The starting design is a 71-residue minibinder set against an HTH asnC-type domain-containing protein from Bacteroidota.

Target: MDKLDQTDRKILQLLQQDCRITIKELSEKLYLSNTPVYERVKKLERNGIIKNYVAVLDPEKIDKSMVVFISVSITKHTRDVVEQLRNDALALPEVMEFYITSGSFDAMMKIMVKDMHAFQFFLQEKLSTLEYITRFNSTFVISSSDKIGYDL

Starting binder: DPVDDFFDLIADLYDAIKASPDYDKASLTLDRERIKDDNGEELVKLTMRFRAPDGSVLVSSVIYSERERRR

Structure prediction before any mutation:
Amino acid sequence: MDKLDQTDRKILQLLQQDCRITIKELSEKLYLSNTPVYERVKKLERNGIIKNYVAVLDPEKIDKSMVVFISVSITKHTRDVVEQLRNDALALPEVMEFYITSGSFDAMMKIMVKDMHAFQFFLQEKLSTLEYITRFNSTFVISSSDKIGYDL
Amino acid sequence: DPVDDFFDLIADLYDAIKASPDYDKASLTLDRERIKDDNGEELVKLTMRFRAPDGSVLVSSVIYSERERRR
């Protein structure tokens, strides 16, 4: 895999700001012609450095304003049970992020729901049905701040 | 229902924290654990822990049986 040069880094930075930027606009900002810029973008896509293009939504405007981090412990830390947890958790639409962790818990997940009533339903009717979970601890997020885009 | 009352308390504390910047040092967690009673029957324990900015702590717990278990 080729190392990212300065031109690649500038392309990625501009795409992270607005992925609808055209090849022509990229070429103008980089002082390059369209063909080599196009080829660099396609190479970054083929190599998997650019993974996806997606819209970023405001959770509060789509009724997903309550964020909860849930750490879980499982009955056995075996490949079978860990994989079952991963698959079952990711099948739940409320689960936005899933992590296998070291330490006191075996995994952590980020949950996004509308409100506490929705969280109670999720906990009691969905997550609690996973019998291999022995314990979970929920930390309610009061305020969050995020950055979109890597420093390159 | 004690489980519903428990979640109502959590919701009230969550809303109070969000509504006040003075609660920005507060924490609110919910712990759920499968335990066994004296007869070896599995129960579920829910525990809420609230820590106020001044360091005071409220702990509230509820124990109940899950439907998918015997009993």
């Amino acid at each position: 895999m080729d190392k990212l040069d300065q031109t690649d880094r500038k392309i990625l930075q501009l795409l992270q700001q607005d992925c609808r930027i055209t090849i022509k606009e990229l070429s103008e900002k980089l002082y390059l012609s369209n063909t080599p810029v196009y080829e660099r973008v396609k190479k970054l896509e083929r190599n998997g450095i650019i993974k996806n293009y997606v819209a970023v939504l405001d959770p509060e405007k789509i009724d997903k304003s309550m964020v909860v981090f849930i750490s879980v412990s499982i009955t056995k830390h075996t490949r079978d049970v860990v994989e079952q947890l991963r698959n079952d958790a990711l099948a739940l639409p409320e689960v936005m992020e899933f992590y296998i962790t070291s330490g006191s818990f075996d995994a952590m997940m980020k949950i996004m729901v509308k409100d506490m009533h929705a969280f109670q339903f999720f906990l009691q009717e969905k997550l609690s049905t996973l019998e291999y979970i022995t314990r979970f601890n929920s930390t309610f997020v009061i305020s969050s701040s995020d950055k979109i885009g890597y420093d390159l | 229902d004690p489980v519903d009352d428990f979640f109502d308390l959590i919701a009230d504390l969550y809303d109070a924290i969000k509504a006040s910047p003075d609660y920005d040092k507060a924490s609110l967690t919910l712990d759920r654990e499968r335990i066994k009673d004296d007869n070896g029957e599995e129960l579920v324990k829910l525990t809420m822990r609230f820590r106020a900015p001044d360091g005071s702590v409220l702990v509230s717990s509820v124990i109940y049986s899950e439907r998918e278990r015997r009993r």

The binder's first strand pairs with the target strand running from T134 to F140. Alongside it, the binder's first helix rests F7, I10, A11, Y14 and I17 on a mostly nonpolar target surface that includes M66, M116, F140 and I142.

All structures and outcomes here are computed predictions about the interface, not measurements. Each mutant is compared with the parent sequence, the best design so far.

## Mutant 1

If we swap in L28→F, does the binder hold the target any differently?

Prediction: not really. The ring touches target F140 as the leucine did, though this strand position loses its backbone hydrogen bond to F140. Binder Y14 gains one to target V141, which may compensate.

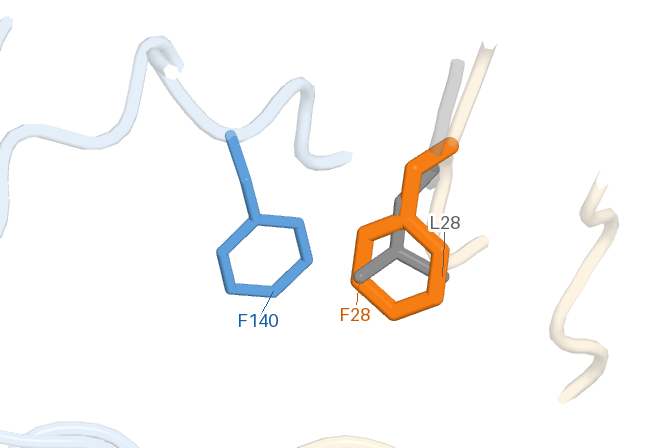
L28→F beside target F140, with the old side chain gray, the new one orange and target residues blue. Each close-up shows one of several predicted models, with close polar atoms joined by dashes; the text counts only contacts that most of the models share.

## Mutant 2

With I17→M, would the complex be more or less stable?

Prediction: less stable. Both residues reach from the helix to target I142, but flexible methionine may fit less snugly than branched isoleucine. Binder T29 and D31 also lose some packing.

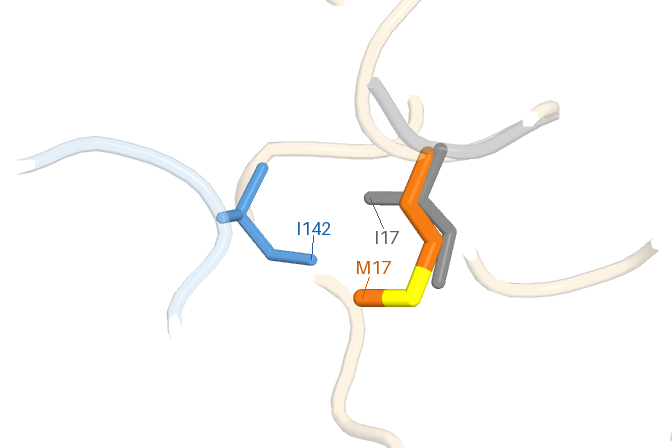
I17→M beside target I142.

## Mutant 3

Can I order L30→K without worrying about losing binding?

Prediction: no, binding likely drops sharply. Lysine keeps the strand's backbone bond to target S138 and the contact with F140, and even reaches L123. The probable cost is burying a charge among nonpolar side chains.

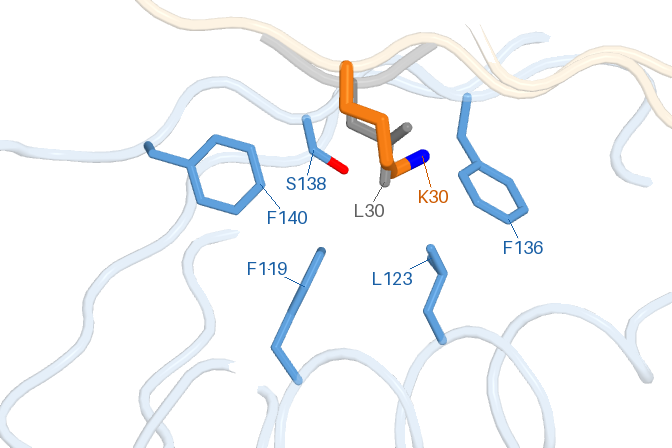
L30→K among target F119, L123, F136, S138 and F140.

## Mutant 4

Does Y14→R alter the binder's grip?

Prediction: it holds about as before. Arginine keeps the helix in touch with target M66 and F140, gives up M116 and I142, and hydrogen-bonds to the V141 backbone. Its long stem and polar tip may together substitute for tyrosine.

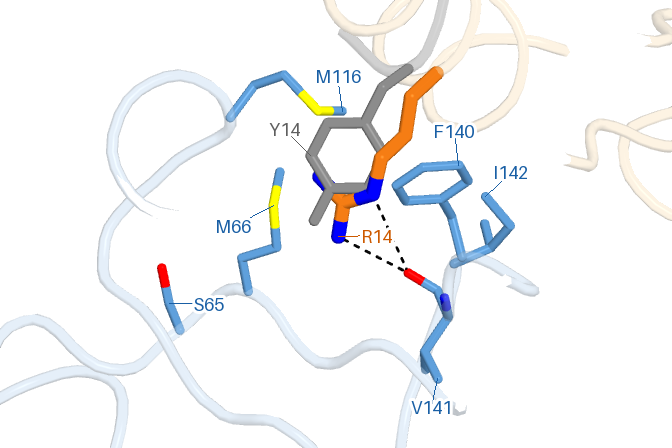
Y14→R near target M66, M116, F140, V141 and I142.

## Mutant 5

If A11→Y went in, would the complex gain or lose stability?

Prediction: it loses stability. Tyrosine lies against target M116, just as alanine did, and finds no new partner. The helix probably sits too close here to welcome a ring.

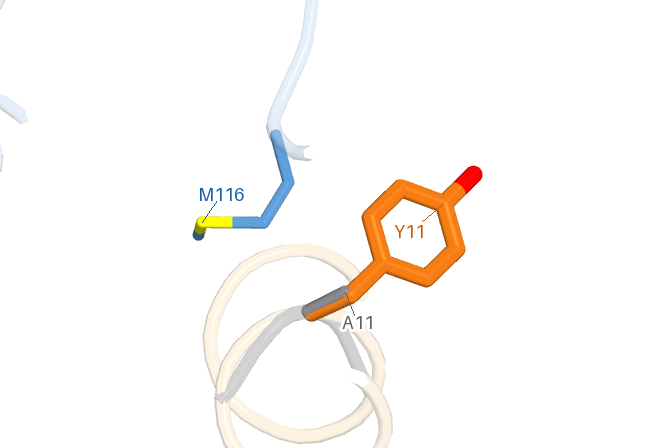
A11→Y beside target M116.

## Mutant 6

Is V3→H safe to order?

Prediction: no, binding should fall steeply. Valine and histidine alike only graze target Q120 and Q124 from the start of the helix. Binder Y14 loses its contact with target M116, but the contacts hardly explain so large a drop.

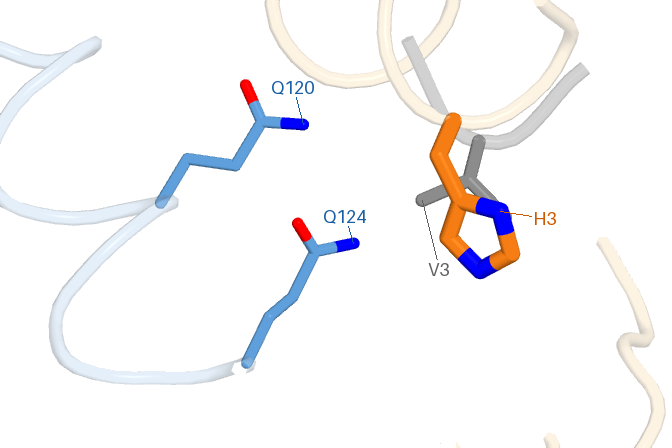
V3→H near target Q120 and Q124.

## Mutant 7

With F7→I, does the binder hold on any differently?

Prediction: yes, it loses hold. Phenylalanine spans M116, Q120 and L123 on the target's helix, whereas isoleucine reaches only Q120. The smaller side chain apparently leaves that nonpolar patch poorly covered.

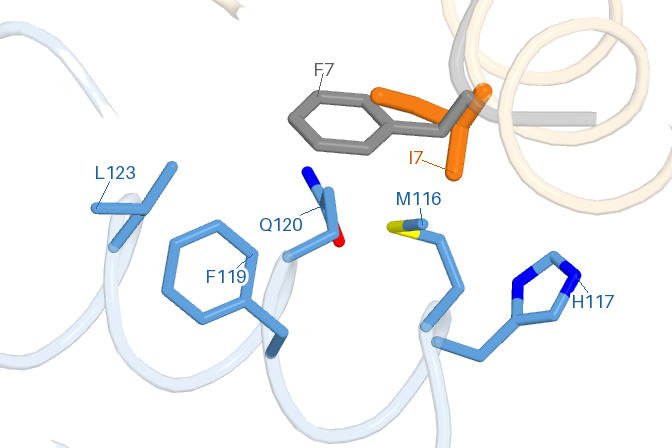
F7→I facing target M116, Q120 and L123.

## Mutant 8

Would I17→F make the complex more or less stable?

Prediction: less stable. The ring still meets target I142, while binder Y14 slips off target M116. Taken with the methionine result, this suggests the site prefers isoleucine's compact shape.

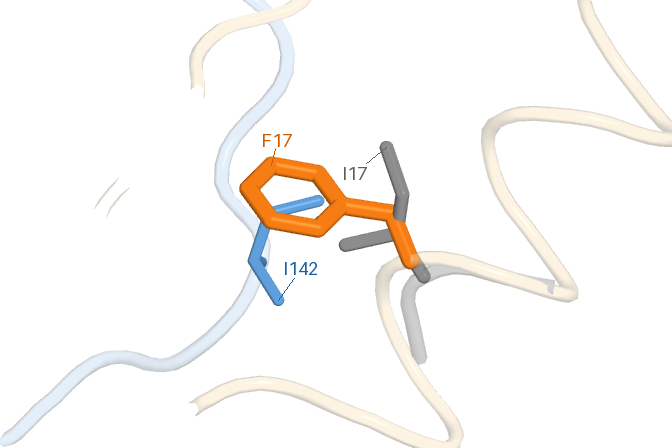
I17→F beside target I142.

## Mutant 9

Can I order E33→D and keep binding?

Prediction: binding likely weakens. Glutamate lies against target R135, and the shorter aspartate adds a salt bridge to it. However, binder D31 loses its own bridge to R135, so the strand seems merely to trade one pairing for a less useful one.

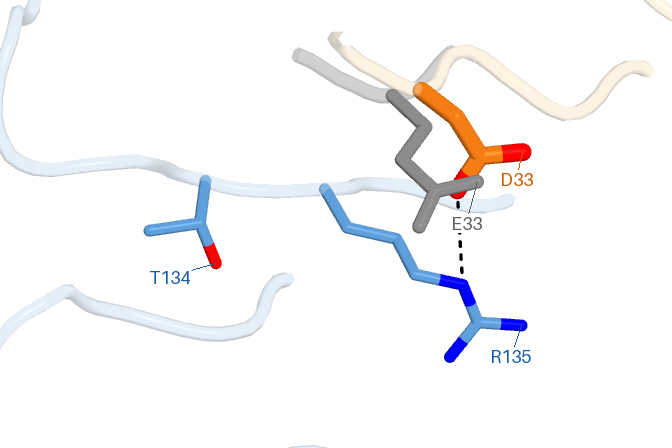
E33→D near target T134 and R135.

## Mutant 10

If we swap in D4→H, does the grip change?

Prediction: yes, it loosens. Aspartate, early in the helix, hydrogen-bonds to target Q120, while histidine only brushes it. That missing bond is the likely cause.

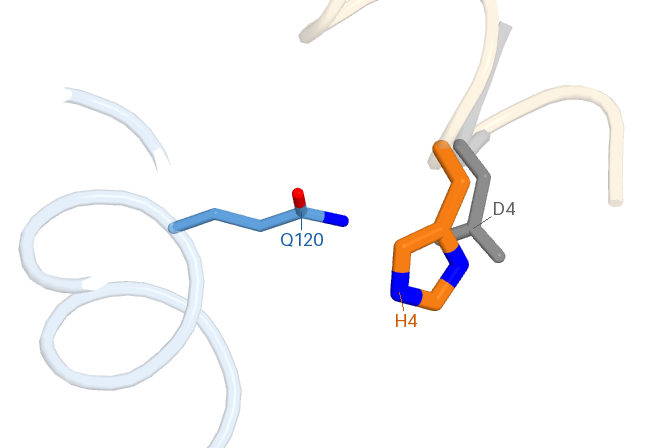
D4→H beside target Q120.

## Mutant 11

Would the complex be more or less stable with D31→E?

Prediction: less stable. The charge is unchanged, yet the strand loses both its salt bridge to target R135 and its hydrogen bond to N137. One extra carbon seems to carry the carboxylate out of position.

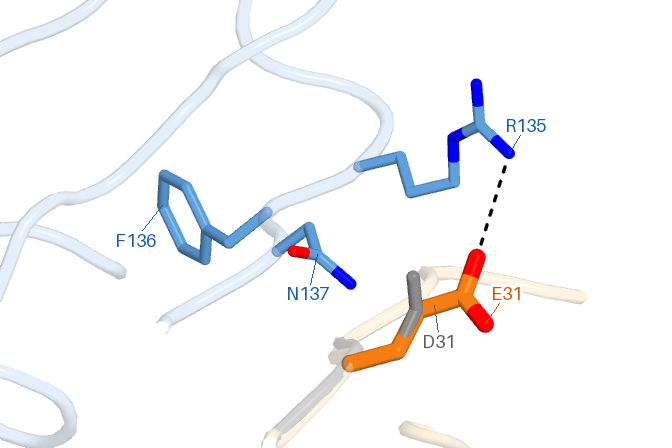
D31→E near target R135, F136 and N137.

## Mutant 12

Could I order Y14→W without risking binding?

Prediction: no, expect weaker binding. Tryptophan keeps all of tyrosine's partners and adds target V141, but binder L30 loses contact with target F140. Since slender arginine is tolerated here, the broad double ring may crowd the interface.

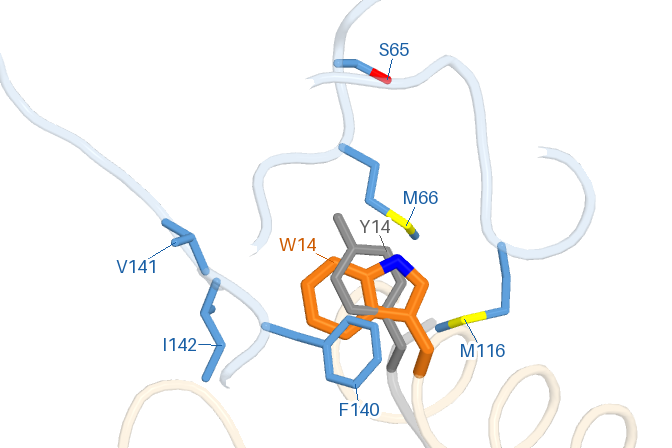
Y14→W near target M66, M116, F140, V141 and I142.

## Mutant 13

Does the binder hold on differently with D4→L?

Prediction: yes, less well. Leucine's side chain cannot hydrogen-bond and makes little contact with target Q120. As with histidine, losing aspartate's bond appears to matter.

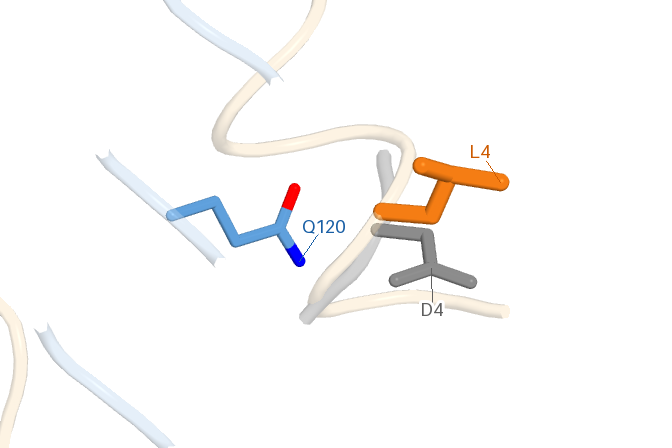
D4→L beside target Q120.

## Mutant 14

If K18→I went into the helix, how would the complex fare?

Prediction: it is about equally stable. Isoleucine settles against target I142, which lysine only skims. Binder Y14 loses its own contact with I142, so the gain may be offset.

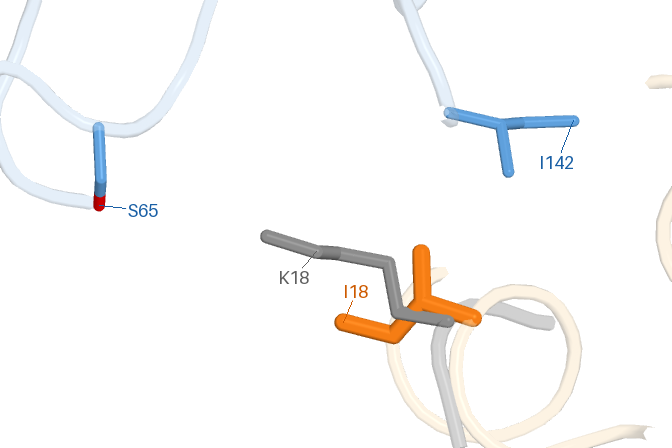
K18→I near target S65 and I142.

## Mutant 15

Can I order K18→T without losing binding?

Prediction: yes, binding should hold steady. Threonine also reaches target I142, while binder T29 loses touch with target T139. Extra contact from position 18 seems to bring little net benefit.

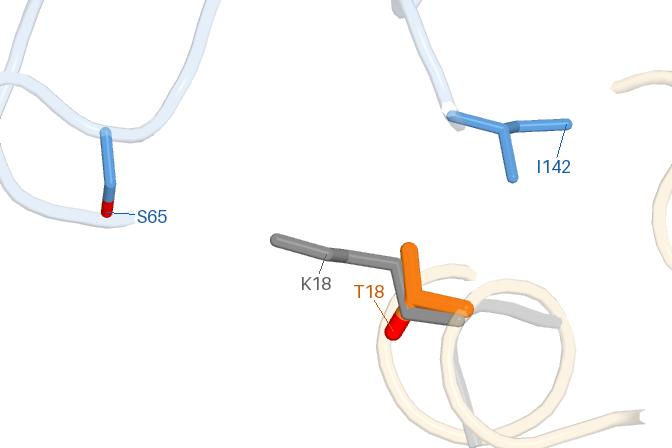
K18→T near target S65 and I142.

## Mutant 16

If we swap in Y23→R, does the binder's hold change?

Prediction: yes, it holds on better. Tyrosine in this loop has no lasting contact with the target, whereas arginine lies against I142. Its long, flexible chain probably helps cover that nonpolar residue while leaving the charge exposed to water. This mutant becomes the parent sequence.

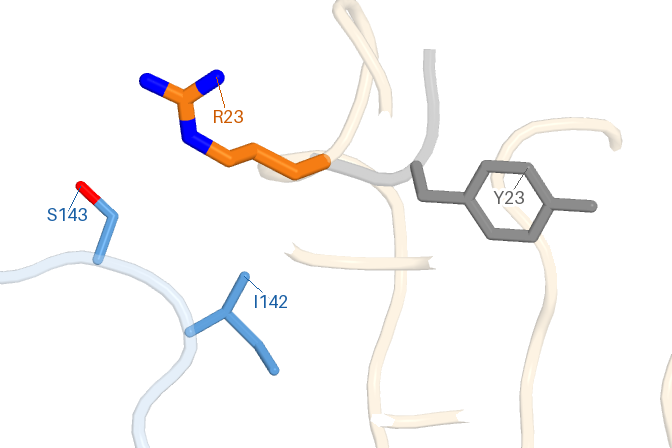
Y23→R near target I142 and S143.

## Mutant 17

Adding R34→Y, is the complex more or less stable?

Prediction: more stable. In the parent, this strand arginine forms a salt bridge with target E131 and hydrogen bonds to the S128 and T134 backbones. Tyrosine exchanges these for packing against T134 and F136. Binder R32 also gains contact with target L123, and binder E68 a hydrogen bond to target Q124. Burying surface may be worth more here than the polar links. The parent sequence now carries both Y23→R and R34→Y.

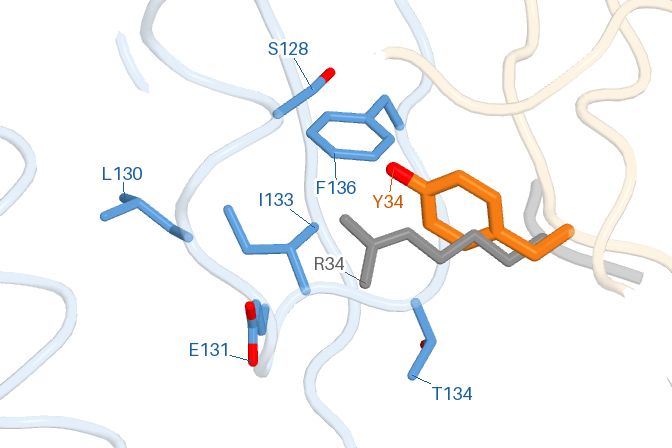
R34→Y near target S128, E131, T134 and F136.

## Mutant 18

Is R32→V safe to order?

Prediction: no, binding likely drops. Valine suits a strand and keeps the backbone bond and packing with target F136, but it appears too short to reach L123 and cannot replace the hydrogen bond to S128. Binder E68 also lets go of target Q124.

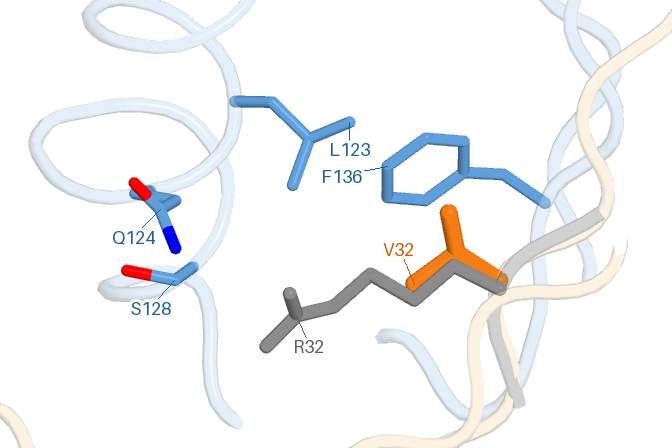
R32→V near target L123, Q124, S128 and F136.

## Mutant 19

With R70→H, does the binder hold the target any differently?

Prediction: much the same as before. Arginine in the binder's tail scarcely meets target T129. Histidine nestles against E125 and T129 and hydrogen-bonds to S128 and the Q124 backbone. Binder R32 loses its own bond to S128, which may cancel the benefit.

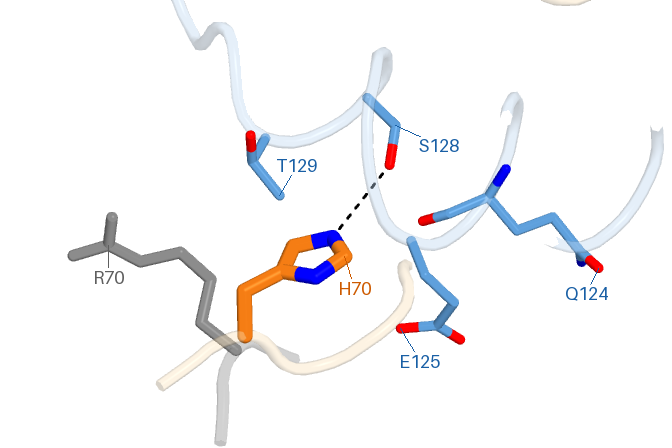
R70→H near target Q124, E125, S128 and T129.

## What this target wants

The best design carries Y23→R and R34→Y, and its predicted binding is far better than that of the starting design.

Final binder: DPVDDFFDLIADLYDAIKASPDRDKASLTLDREYIKDDNGEELVKLTMRFRAPDGSVLVSSVIYSERERRR

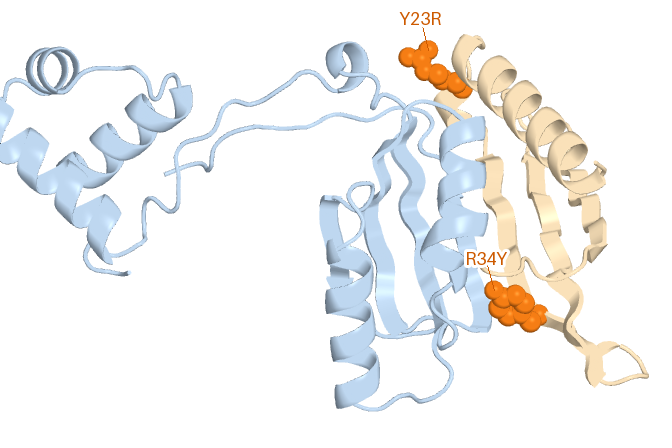
The final complex, with the target pale blue, the binder pale orange and the changed side chains as orange spheres.

The predictions favor a binder strand paired with the target's backbone at F136, S138 and F140. On that strand, they favor nonpolar leucine at 30 and either leucine or phenylalanine at 28, both against target F140. Position 31 suits a short aspartate for target R135 and N137, position 32 a long arginine reaching L123 and S128, and position 34 a tyrosine against F136.

On the binder's helix, they favor D4 bonding to target Q120, aromatic F7 and small A11 against M116, and tyrosine or arginine at 14. Target I142 is best covered by binder I17 together with R23 in the loop.

The changes to avoid are a charge at 30, larger side chains at 11 and 17, tryptophan at 14, histidine at 3, smaller side chains at 7 and 32, and anything that costs D4 or D31 its polar partners. Added contacts, as at 18 and 70, bring no predicted gain when existing ones are lost along the way.